# Side-chain chemistry at a nanobody interface with a FaeA-like protein

The surface that this nanobody covers on the FaeA-like protein of Pantoea is largely helical, with neighboring loops and strands. It presents a tyrosine and an isoleucine among several basic side chains and an aspartate. All structures and binding outcomes here are computed, not measured.

Target sequence: MKNLAYKIQCEAKWNQLQETEKKPKMKDVMMCLIKRQAEGIMTRDVADECDMSIYAARNWLLKLENNGLLKKEPGRKSCKWFIL

Starting binder sequence: EVQLVESGGGVVQPGGSLRLSCAASGFTFRDYDVAWYRQAAGIERELIASINPRGKPHYVDSVKGRFTISRDNSENTMYLQMNSLRAEDTGLYYCARFDPDRGDTLYWGQGTLVTVSS

Backbone model:
């Protein structure tokens, strides 16, 4: 769905974030997201797959969203996260 | 209405201990992961420990081995036992509740102040 120019922009933002943060857990979270990029992922799924609390998973997902790499699905019943 | 009330803060010397409590009401406490956050002056609140409904804890590295989170579901209460306290542990301590299925909003208490100074 995402075009090549958009993917290059996202990768550049991702690389910049990794250089400034240098945190291995961020890579684990991103791999979970890539694995489920078509269907989206719940915060609880990230927590389970990355062996962290839902609070830690929430913090990572919000950080990625704040850097323009994710967004929450709009809607009252779902809190799925999608790669931009 | 969801309410979280922290208590047990105070002034202690380095190396001392404190036990914090969080009394919860207005939700089914036993079904929720709950957490402790802290906020030192000039920085954002940070997660320090959490505990799931079955009692599995998680800790950030800076408190591992010194702090112990626990819960008593029959009393709707979460605890934080803090040992070997350091000056950098000074701050306002909040208990928090998060429901990942109903949005990303945290519910917080008013906080309890912990001051570690000689």
């Amino acid at each position: 769905m995402k075009n090549l120019a958009y993917k290059i922009q996202c990768e550049a933002k991702w690389n910049q974030l990794q250089e400034t943060e240098k945190k291995p857990k961020m890579k684990d979270v991103m791999m979970c997201l890539i694995k489920r990029q078509a269907e989206g992922i719940m915060t609880r799924d990230v927590a389970d797959e990355c062996d962290m609390s839902i609070y830690a998973a929430r913090n990572w997902l919000l950080k990625l969203e704040n850097n323009g790499l994710l967004k929450k699905e709009p809607g009252r019943k779902s809190c799925k996260w999608f790669i931009l | 209405e969801v309410q979280l009330v922290e208590s047990g803060g105070g002034v202690v010397q380095p190396g001392g201990s404190l036990r914090l409590s969080c009394a919860a009401s207005g939700f089914t406490f036993r079904d929720y992961d709950v957490a402790w956050y802290r906020q030192a002056a000039g920085i954002e609140r940070e997660l320090i420990a959490s505990i799931n409904p079955r009692g599995k804890p998680h800790y950030v590295d800076s408190v591992k081995g010194r702090f112990t989170i626990s819960r008593d579901n029959s009393e709707n209460t979460m605890y934080l036992q803090m040992n070997s306290l350091r000056a950098e542990d000074t701050g306002l301590y909040y208990c928090a509740r998060f429901d990942p299925d109903r949005g990303d909003t945290l519910y917080w208490g008013q906080g309890t102040l912990v001051t570690v100074s000689s």

Numbering runs sequentially along each chain and follows no antibody scheme. In the starting model, binder residues Asp33 and Ala35 (CDR1), Tyr37 and Leu47 (framework), Ser50 (CDR2), and Ala96, Phe98 and Leu106 (CDR3) surround target Tyr55. Salt bridges join binder Asp33, Lys56 and Asp104 to target Arg44, Asp51 and Lys72, respectively. Each trial makes substitutions in the best binder so far, called the parent, and is judged against it.

1. Put simply, p.Asp33Ile is predicted to make the binder stick less tightly. In the parent, Asp33 forms a salt bridge with target Arg44 and lies against Ile54 and Tyr55. The variant cannot be placed reliably, so its contacts are unknown, but isoleucine has no charge to offer the arginine.

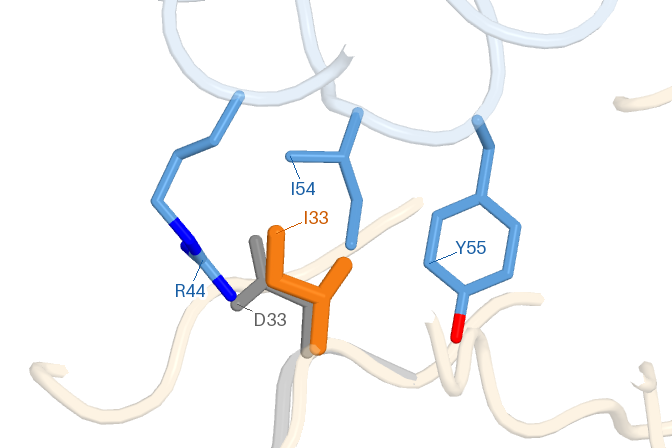
The p.Asp33Ile variant is laid onto the parent's pose, with the old side chain gray, the new one orange, and target Arg44, Ile54 and Tyr55 blue. Here and below, any dashes link polar atoms that lie close in one sampled model; the discussion ignores those that don't recur across predictions.

2. For the p.Arg97Ser variant, predicted binding stays about the same. Either side chain only grazes target Tyr55, which may explain the tolerance. Binder Asp104 gains packing against target Arg58, while a few contacts lapse, including the hydrogen bond from binder Ser50 to target Ser53. The parent is retained.

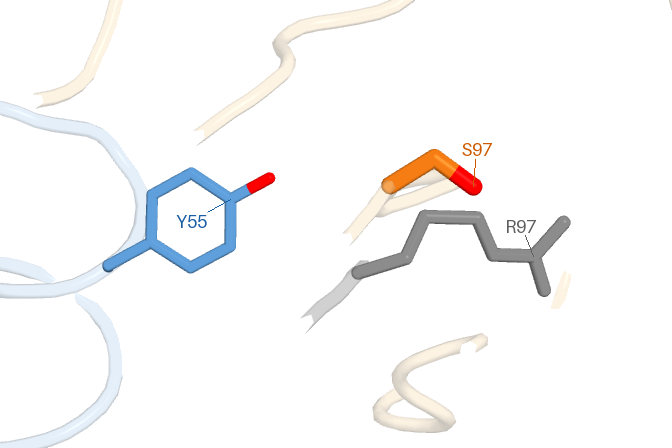
The p.Arg97Ser site is shown with target Tyr55.

3. With p.Asp33Thr/p.Ala35Gly, the binder's modelled hold loosens. No dependable pose emerges. Threonine cannot reproduce the salt bridge to target Arg44, and glycine lacks the methyl group that meets target Tyr55. Either loss could contribute, and the trial does not separate them.

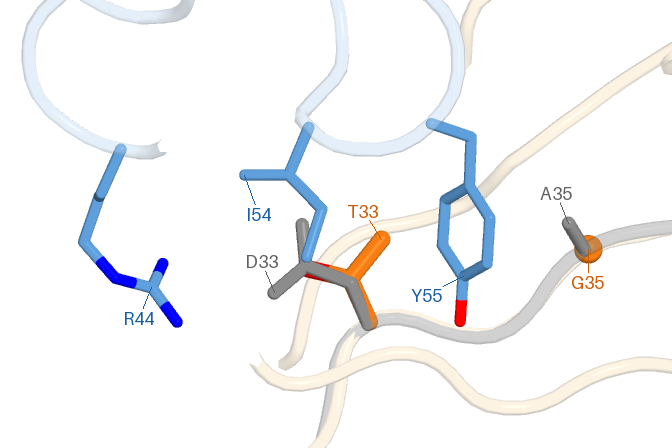
The p.Asp33Thr/p.Ala35Gly variant is laid onto the parent's pose beside target Arg44, Ile54 and Tyr55.

4. The predicted outcome of p.Ala35Phe is essentially no change in affinity. Phenylalanine touches target Tyr55 as alanine does, but the binder shifts. Its Tyr37 and Leu47 leave Tyr55, while its Pro53 and His58 reach target Arg44 and Asp51, respectively. Gains and losses appear to balance, and the parent keeps Ala35.

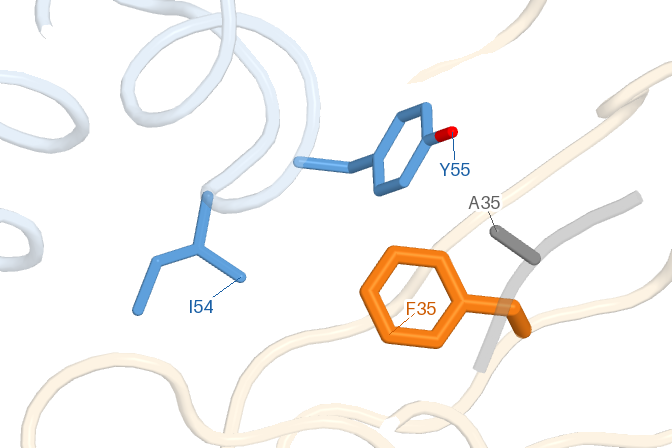
The p.Ala35Phe site appears with target Ile54 and Tyr55.

5. In short, p.Asp101Ala is expected to make the binder stick more tightly. Aspartate merely brushes target Met42, Lys77 and Cys79, whereas alanine rests against Lys77 and the two backbones form a hydrogen bond. A small, neutral residue may let CDR3 settle against this target loop, although binder Pro100 loses contact with target Thr43. The variant becomes the parent.

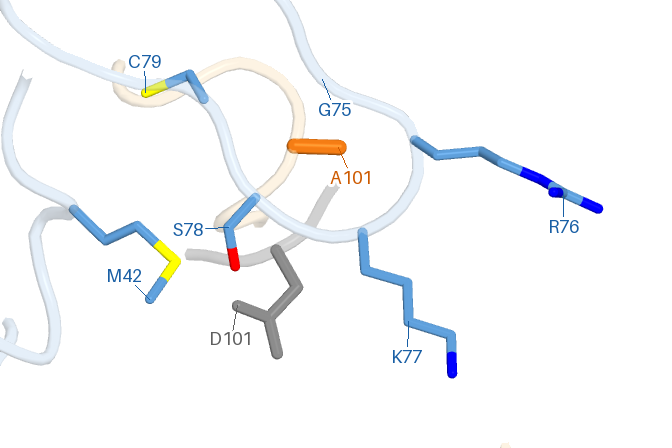
The p.Asp101Ala site is shown with target Met42 and the loop from Gly75 to Cys79.

6. For the p.Leu106Asp variant, computed binding deteriorates. Leucine lies against target Tyr55 and Arg58, but aspartate makes no lasting contact. Binder Asp104 gains a salt bridge to Arg58, apparently too little to repay the lost packing. An arginine's neighbor need not be acidic, since its long side chain also offers a packing surface.

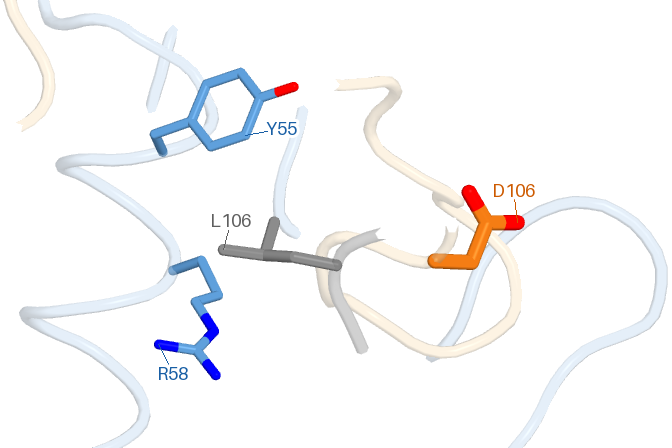
The p.Leu106Asp site appears with target Tyr55 and Arg58.

7. With p.His58Leu, the predicted hold loosens greatly. Binder His58 sits against target Met52 and Ser53, and the leucine variant has no trustworthy placement. A flat, polar ring may suit this partly polar loop better than a branched hydrocarbon does.

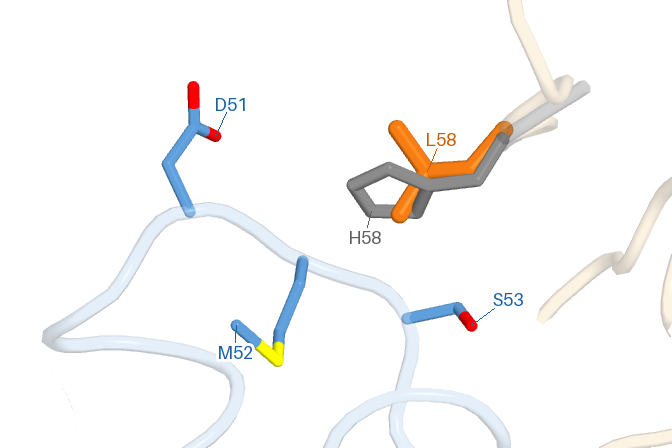
The p.His58Leu site is shown with target Asp51, Met52 and Ser53.

8. For p.Val34Ile/p.Ala96Val, the prediction is a gain of affinity. Binder residue 34 scarcely reaches target Tyr55 in either form. Residue 96 keeps its backbone hydrogen bond to Tyr55 and now also packs against it. Better filling around the ring is a plausible cause, although neither substitution is tested alone. Both are carried forward.

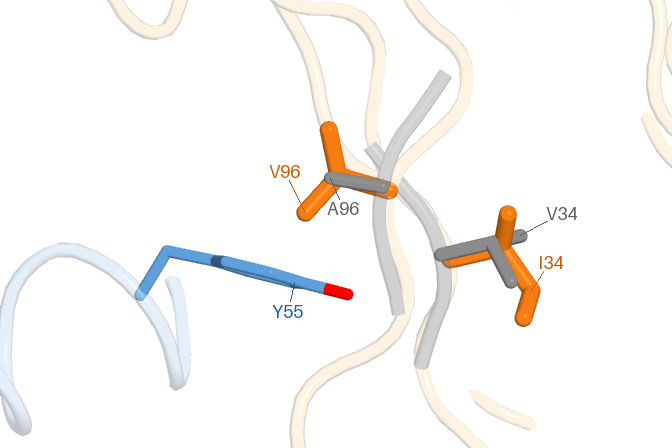
The p.Val34Ile/p.Ala96Val sites appear with target Tyr55.

9. Put simply, p.Phe98Pro is predicted to make the binder stick far less tightly. Phenylalanine spans target Thr43, Ile54, Tyr55 and Arg58, and its backbone hydrogen-bonds to Tyr55. Proline retains only packing with Tyr55. Its smaller ring, restricted backbone and missing amide hydrogen could all contribute.

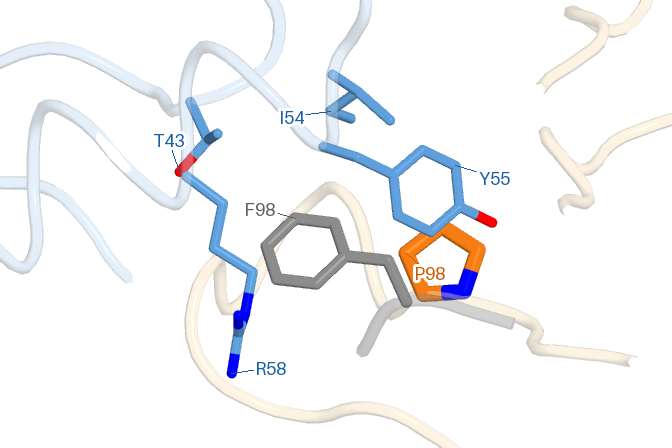
The p.Phe98Pro site is shown with target Thr43, Ile54, Tyr55 and Arg58.

10. For the p.Ala35Val/p.Ser50Tyr variant, modelled binding deteriorates sharply. Both small parent residues adjoin target Tyr55, and the variant's position is uncertain. Crowding is a reasonable guess. Position 35 tolerates phenylalanine in trial 4, which casts some suspicion on Tyr50, but branched valine or the combination could be responsible.

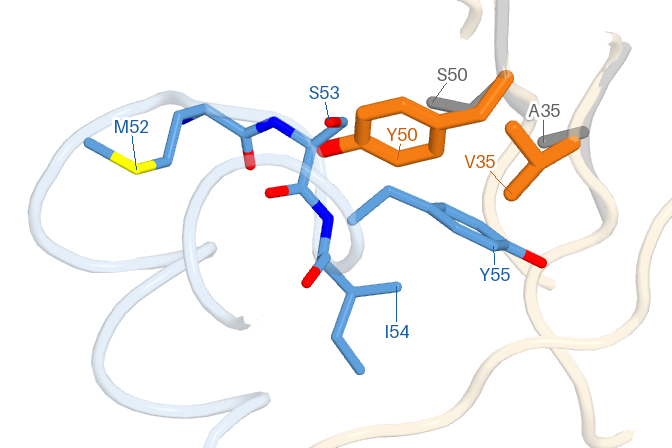
The p.Ala35Val/p.Ser50Tyr variant is laid onto the parent's pose beside target Met52 through Tyr55.

11. With p.Gly103Arg, the computed hold is about the same. Glycine hardly meets target Lys72 and Cys79, whereas arginine hydrogen-bonds to the backbone of target Glu73 and leans on Lys77. However, binder Ala101 loses its backbone bond to Lys77, so the exchange seems even. The parent keeps Gly103.

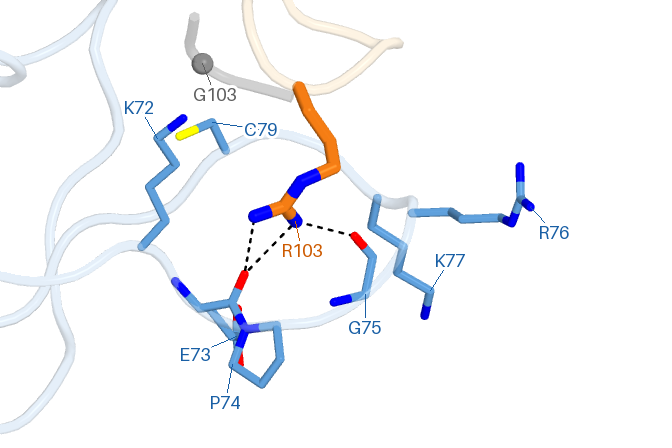
The p.Gly103Arg site appears with target Lys72 through Lys77, and Cys79.

12. The predicted outcome of p.Val96Ile is a loss of affinity. Both residues pack against target Tyr55 and hydrogen-bond to it through the backbone, so the contacts do not explain the difference. Isoleucine may simply exceed the space available.

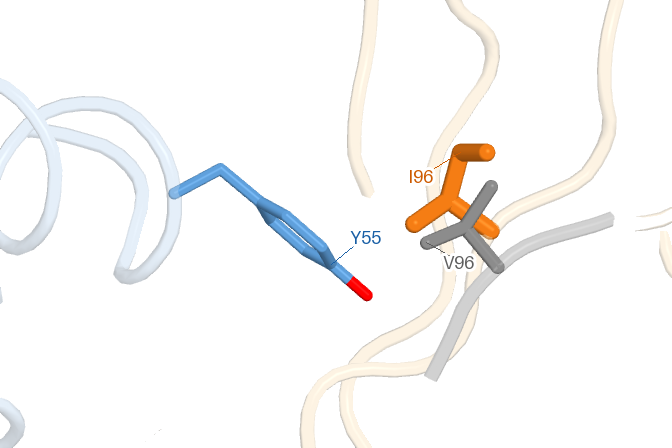
The p.Val96Ile site is shown with target Tyr55.

13. In short, p.Pro100Asp/p.Gly103Trp is expected to make the binder stick less tightly. The old residues make only glancing contacts, as do the new ones: Asp100 with target Arg44, Ile54 and Cys79, and Trp103 with target Lys72. The backbone bond between binder Ala101 and target Lys77 disappears without replacement, which may account for the decline.

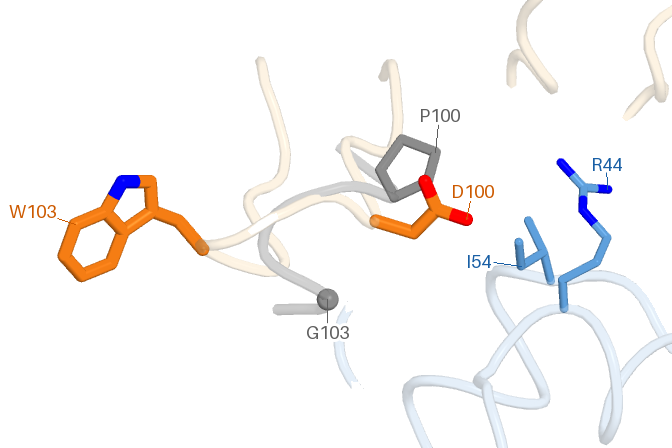
The p.Pro100Asp/p.Gly103Trp sites appear with target Arg44 and Ile54, with the parent laid onto the new pose.

14. For the p.Arg97Gly/p.Ala101Val variant, predicted binding deteriorates greatly. Gly97 loses arginine's faint contact with target Tyr55, and Val101 meets target Cys79 instead of bonding to Lys77. The pose shifts, and binder Asp33, Ala35 and Tyr37 each lose an interaction with Tyr55. Added flexibility at 97, added bulk at 101, or both may unsettle CDR3.

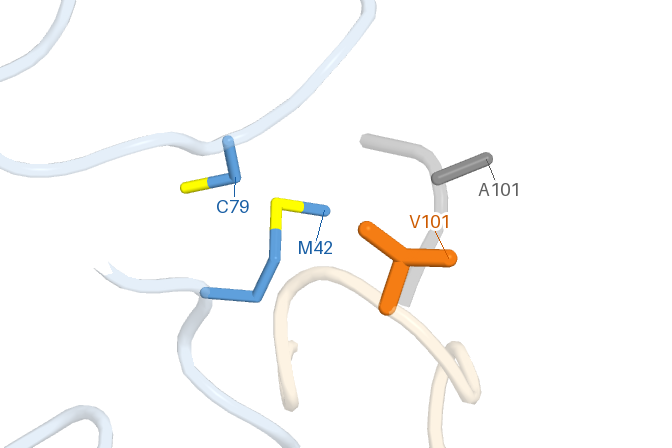
The p.Ala101Val site is shown with target Met42 and Cys79, with the parent laid onto the new pose.

15. With p.Phe98Trp/p.Asp104Ala, the modelled hold loosens severely. Tryptophan touches the same four target residues as phenylalanine, and Ala104 preserves the backbone hydrogen bond to target Arg58. The contacts leave the result unexplained. The larger ring may fit poorly, or removing a negative charge near target Arg58 and Lys72 may be costly.

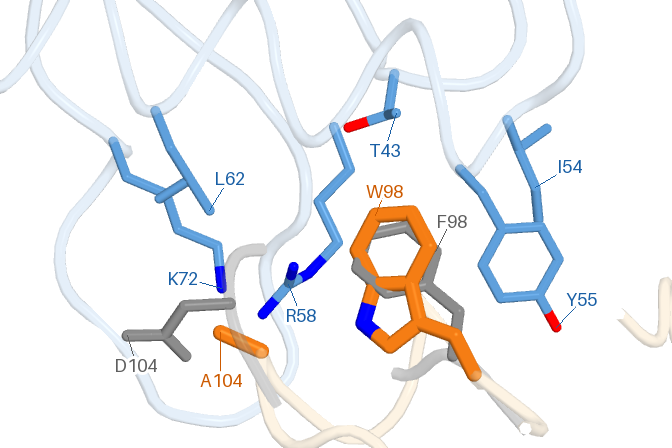
The p.Phe98Trp/p.Asp104Ala sites appear with target Thr43, Ile54, Tyr55, Arg58, Leu62 and Lys72.

16. For p.Pro100Glu, the prediction is a gain of affinity. Proline only skims target Lys77, Ser78 and Cys79. Glutamate forms a salt bridge with target Arg44, lies against Ile54, and makes a backbone-to-backbone hydrogen bond with Cys79. It probably benefits from a longer reach than the aspartate of trial 13, although that trial also alters position 103. The variant becomes the parent.

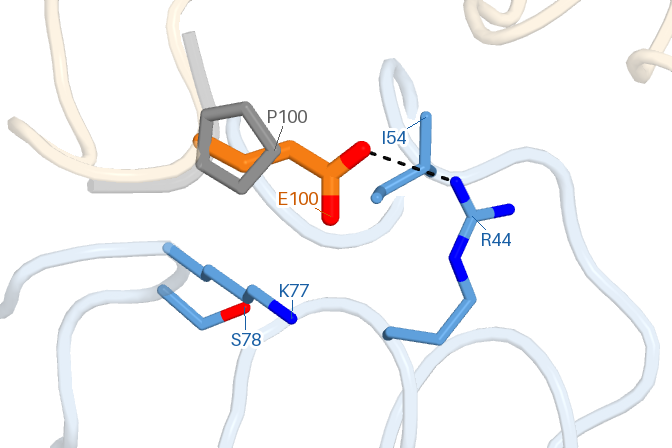
The p.Pro100Glu site is shown with target Arg44, Ile54, Lys77 and Ser78.

17. Put simply, p.Leu106Tyr is predicted to make the binder stick much less tightly. Like leucine, tyrosine contacts target Tyr55 and Arg58, but binder Tyr37 loses its packing with Tyr55. The bulkier residue may disturb its neighbors, though this change alone hardly explains so large an effect.

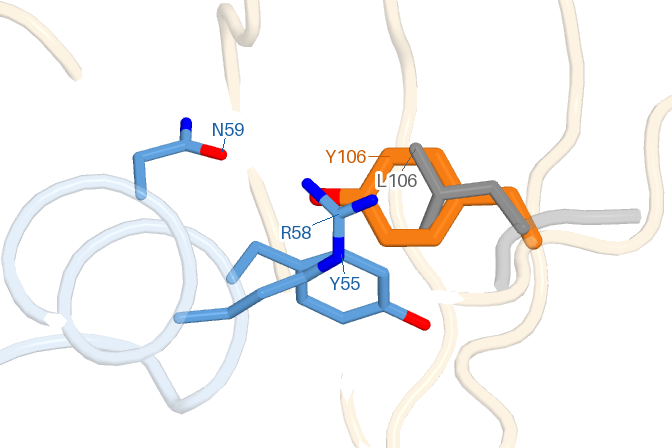
The p.Leu106Tyr site appears with target Tyr55, Arg58 and Asn59.

18. For the p.Asp33Gly variant, computed binding deteriorates steeply. Glycine keeps the backbone hydrogen bond to target Tyr55 but gives up the salt bridge to Arg44 and the packing with Ile54. Binder Glu100 and Ala101 also lose backbone bonds to target Cys79 and Gly75, respectively. Together with trial 1, this suggests that the Asp33 side chain matters even when Glu100 also engages Arg44.

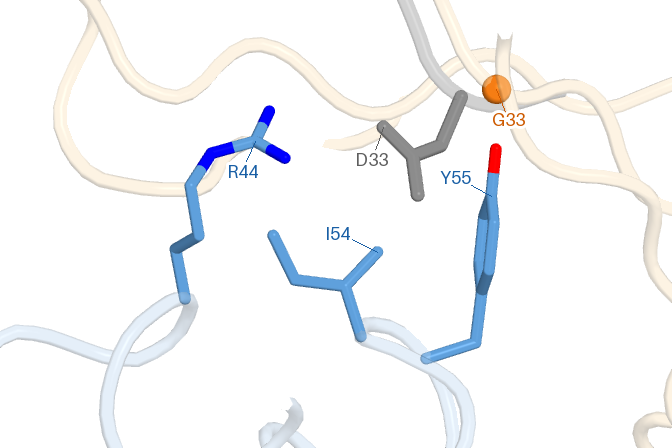
The p.Asp33Gly site is shown with target Arg44, Ile54 and Tyr55.

The best design in the series is the variant from trial 16, which carries p.Val34Ile/p.Ala96Val/p.Pro100Glu/p.Asp101Ala relative to the start. It is predicted to bind far better than the starting design, and its interface is modelled with confidence.

Final binder sequence: EVQLVESGGGVVQPGGSLRLSCAASGFTFRDYDIAWYRQAAGIERELIASINPRGKPHYVDSVKGRFTISRDNSENTMYLQMNSLRAEDTGLYYCVRFDEARGDTLYWGQGTLVTVSS

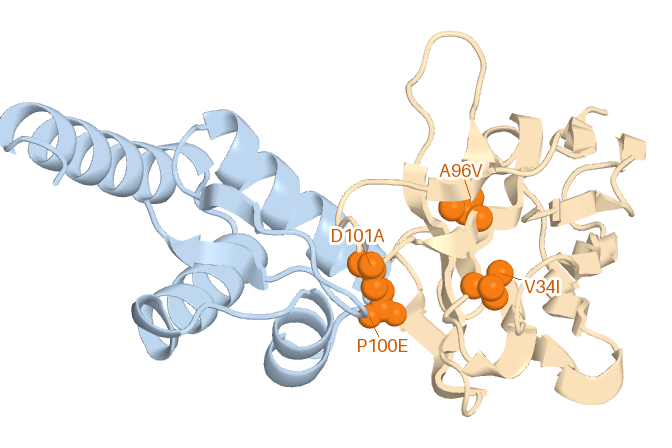
The whole final complex shows the target in pale blue, the binder in pale orange, and the side chains that differ from the start as orange spheres.

Against this target, the predictions favor a closely fitted enclosure for Tyr55. Binder Phe98 and Leu106 supply aromatic and aliphatic surfaces that also cover target Arg58, while Ala35, Tyr37, Leu47 and Ser50 complete the surround. Valine at binder position 96, introduced together with Ile34, appears to be a suitable size. Further bulk brings no predicted benefit: it is neutral at 35, unfavorable at 96 and strongly unfavorable at 106.

Around this center, the predictions favor complementary charge and backbone pairing. Acidic binder residues Asp33 and Glu100 meet target Arg44, binder Asp104 meets target Lys72, and binder Lys56 and His58 meet target Asp51. A small, neutral alanine at binder position 101 suits the target loop around Lys77. Choices to avoid are an uncharged residue at 33, leucine at 58, proline at 98, and aspartate or tyrosine at 106. Tyrosine at 50, tryptophan at 98 or 103, valine at 101 and alanine at 104 also warrant caution, although each is tested only as part of a pair.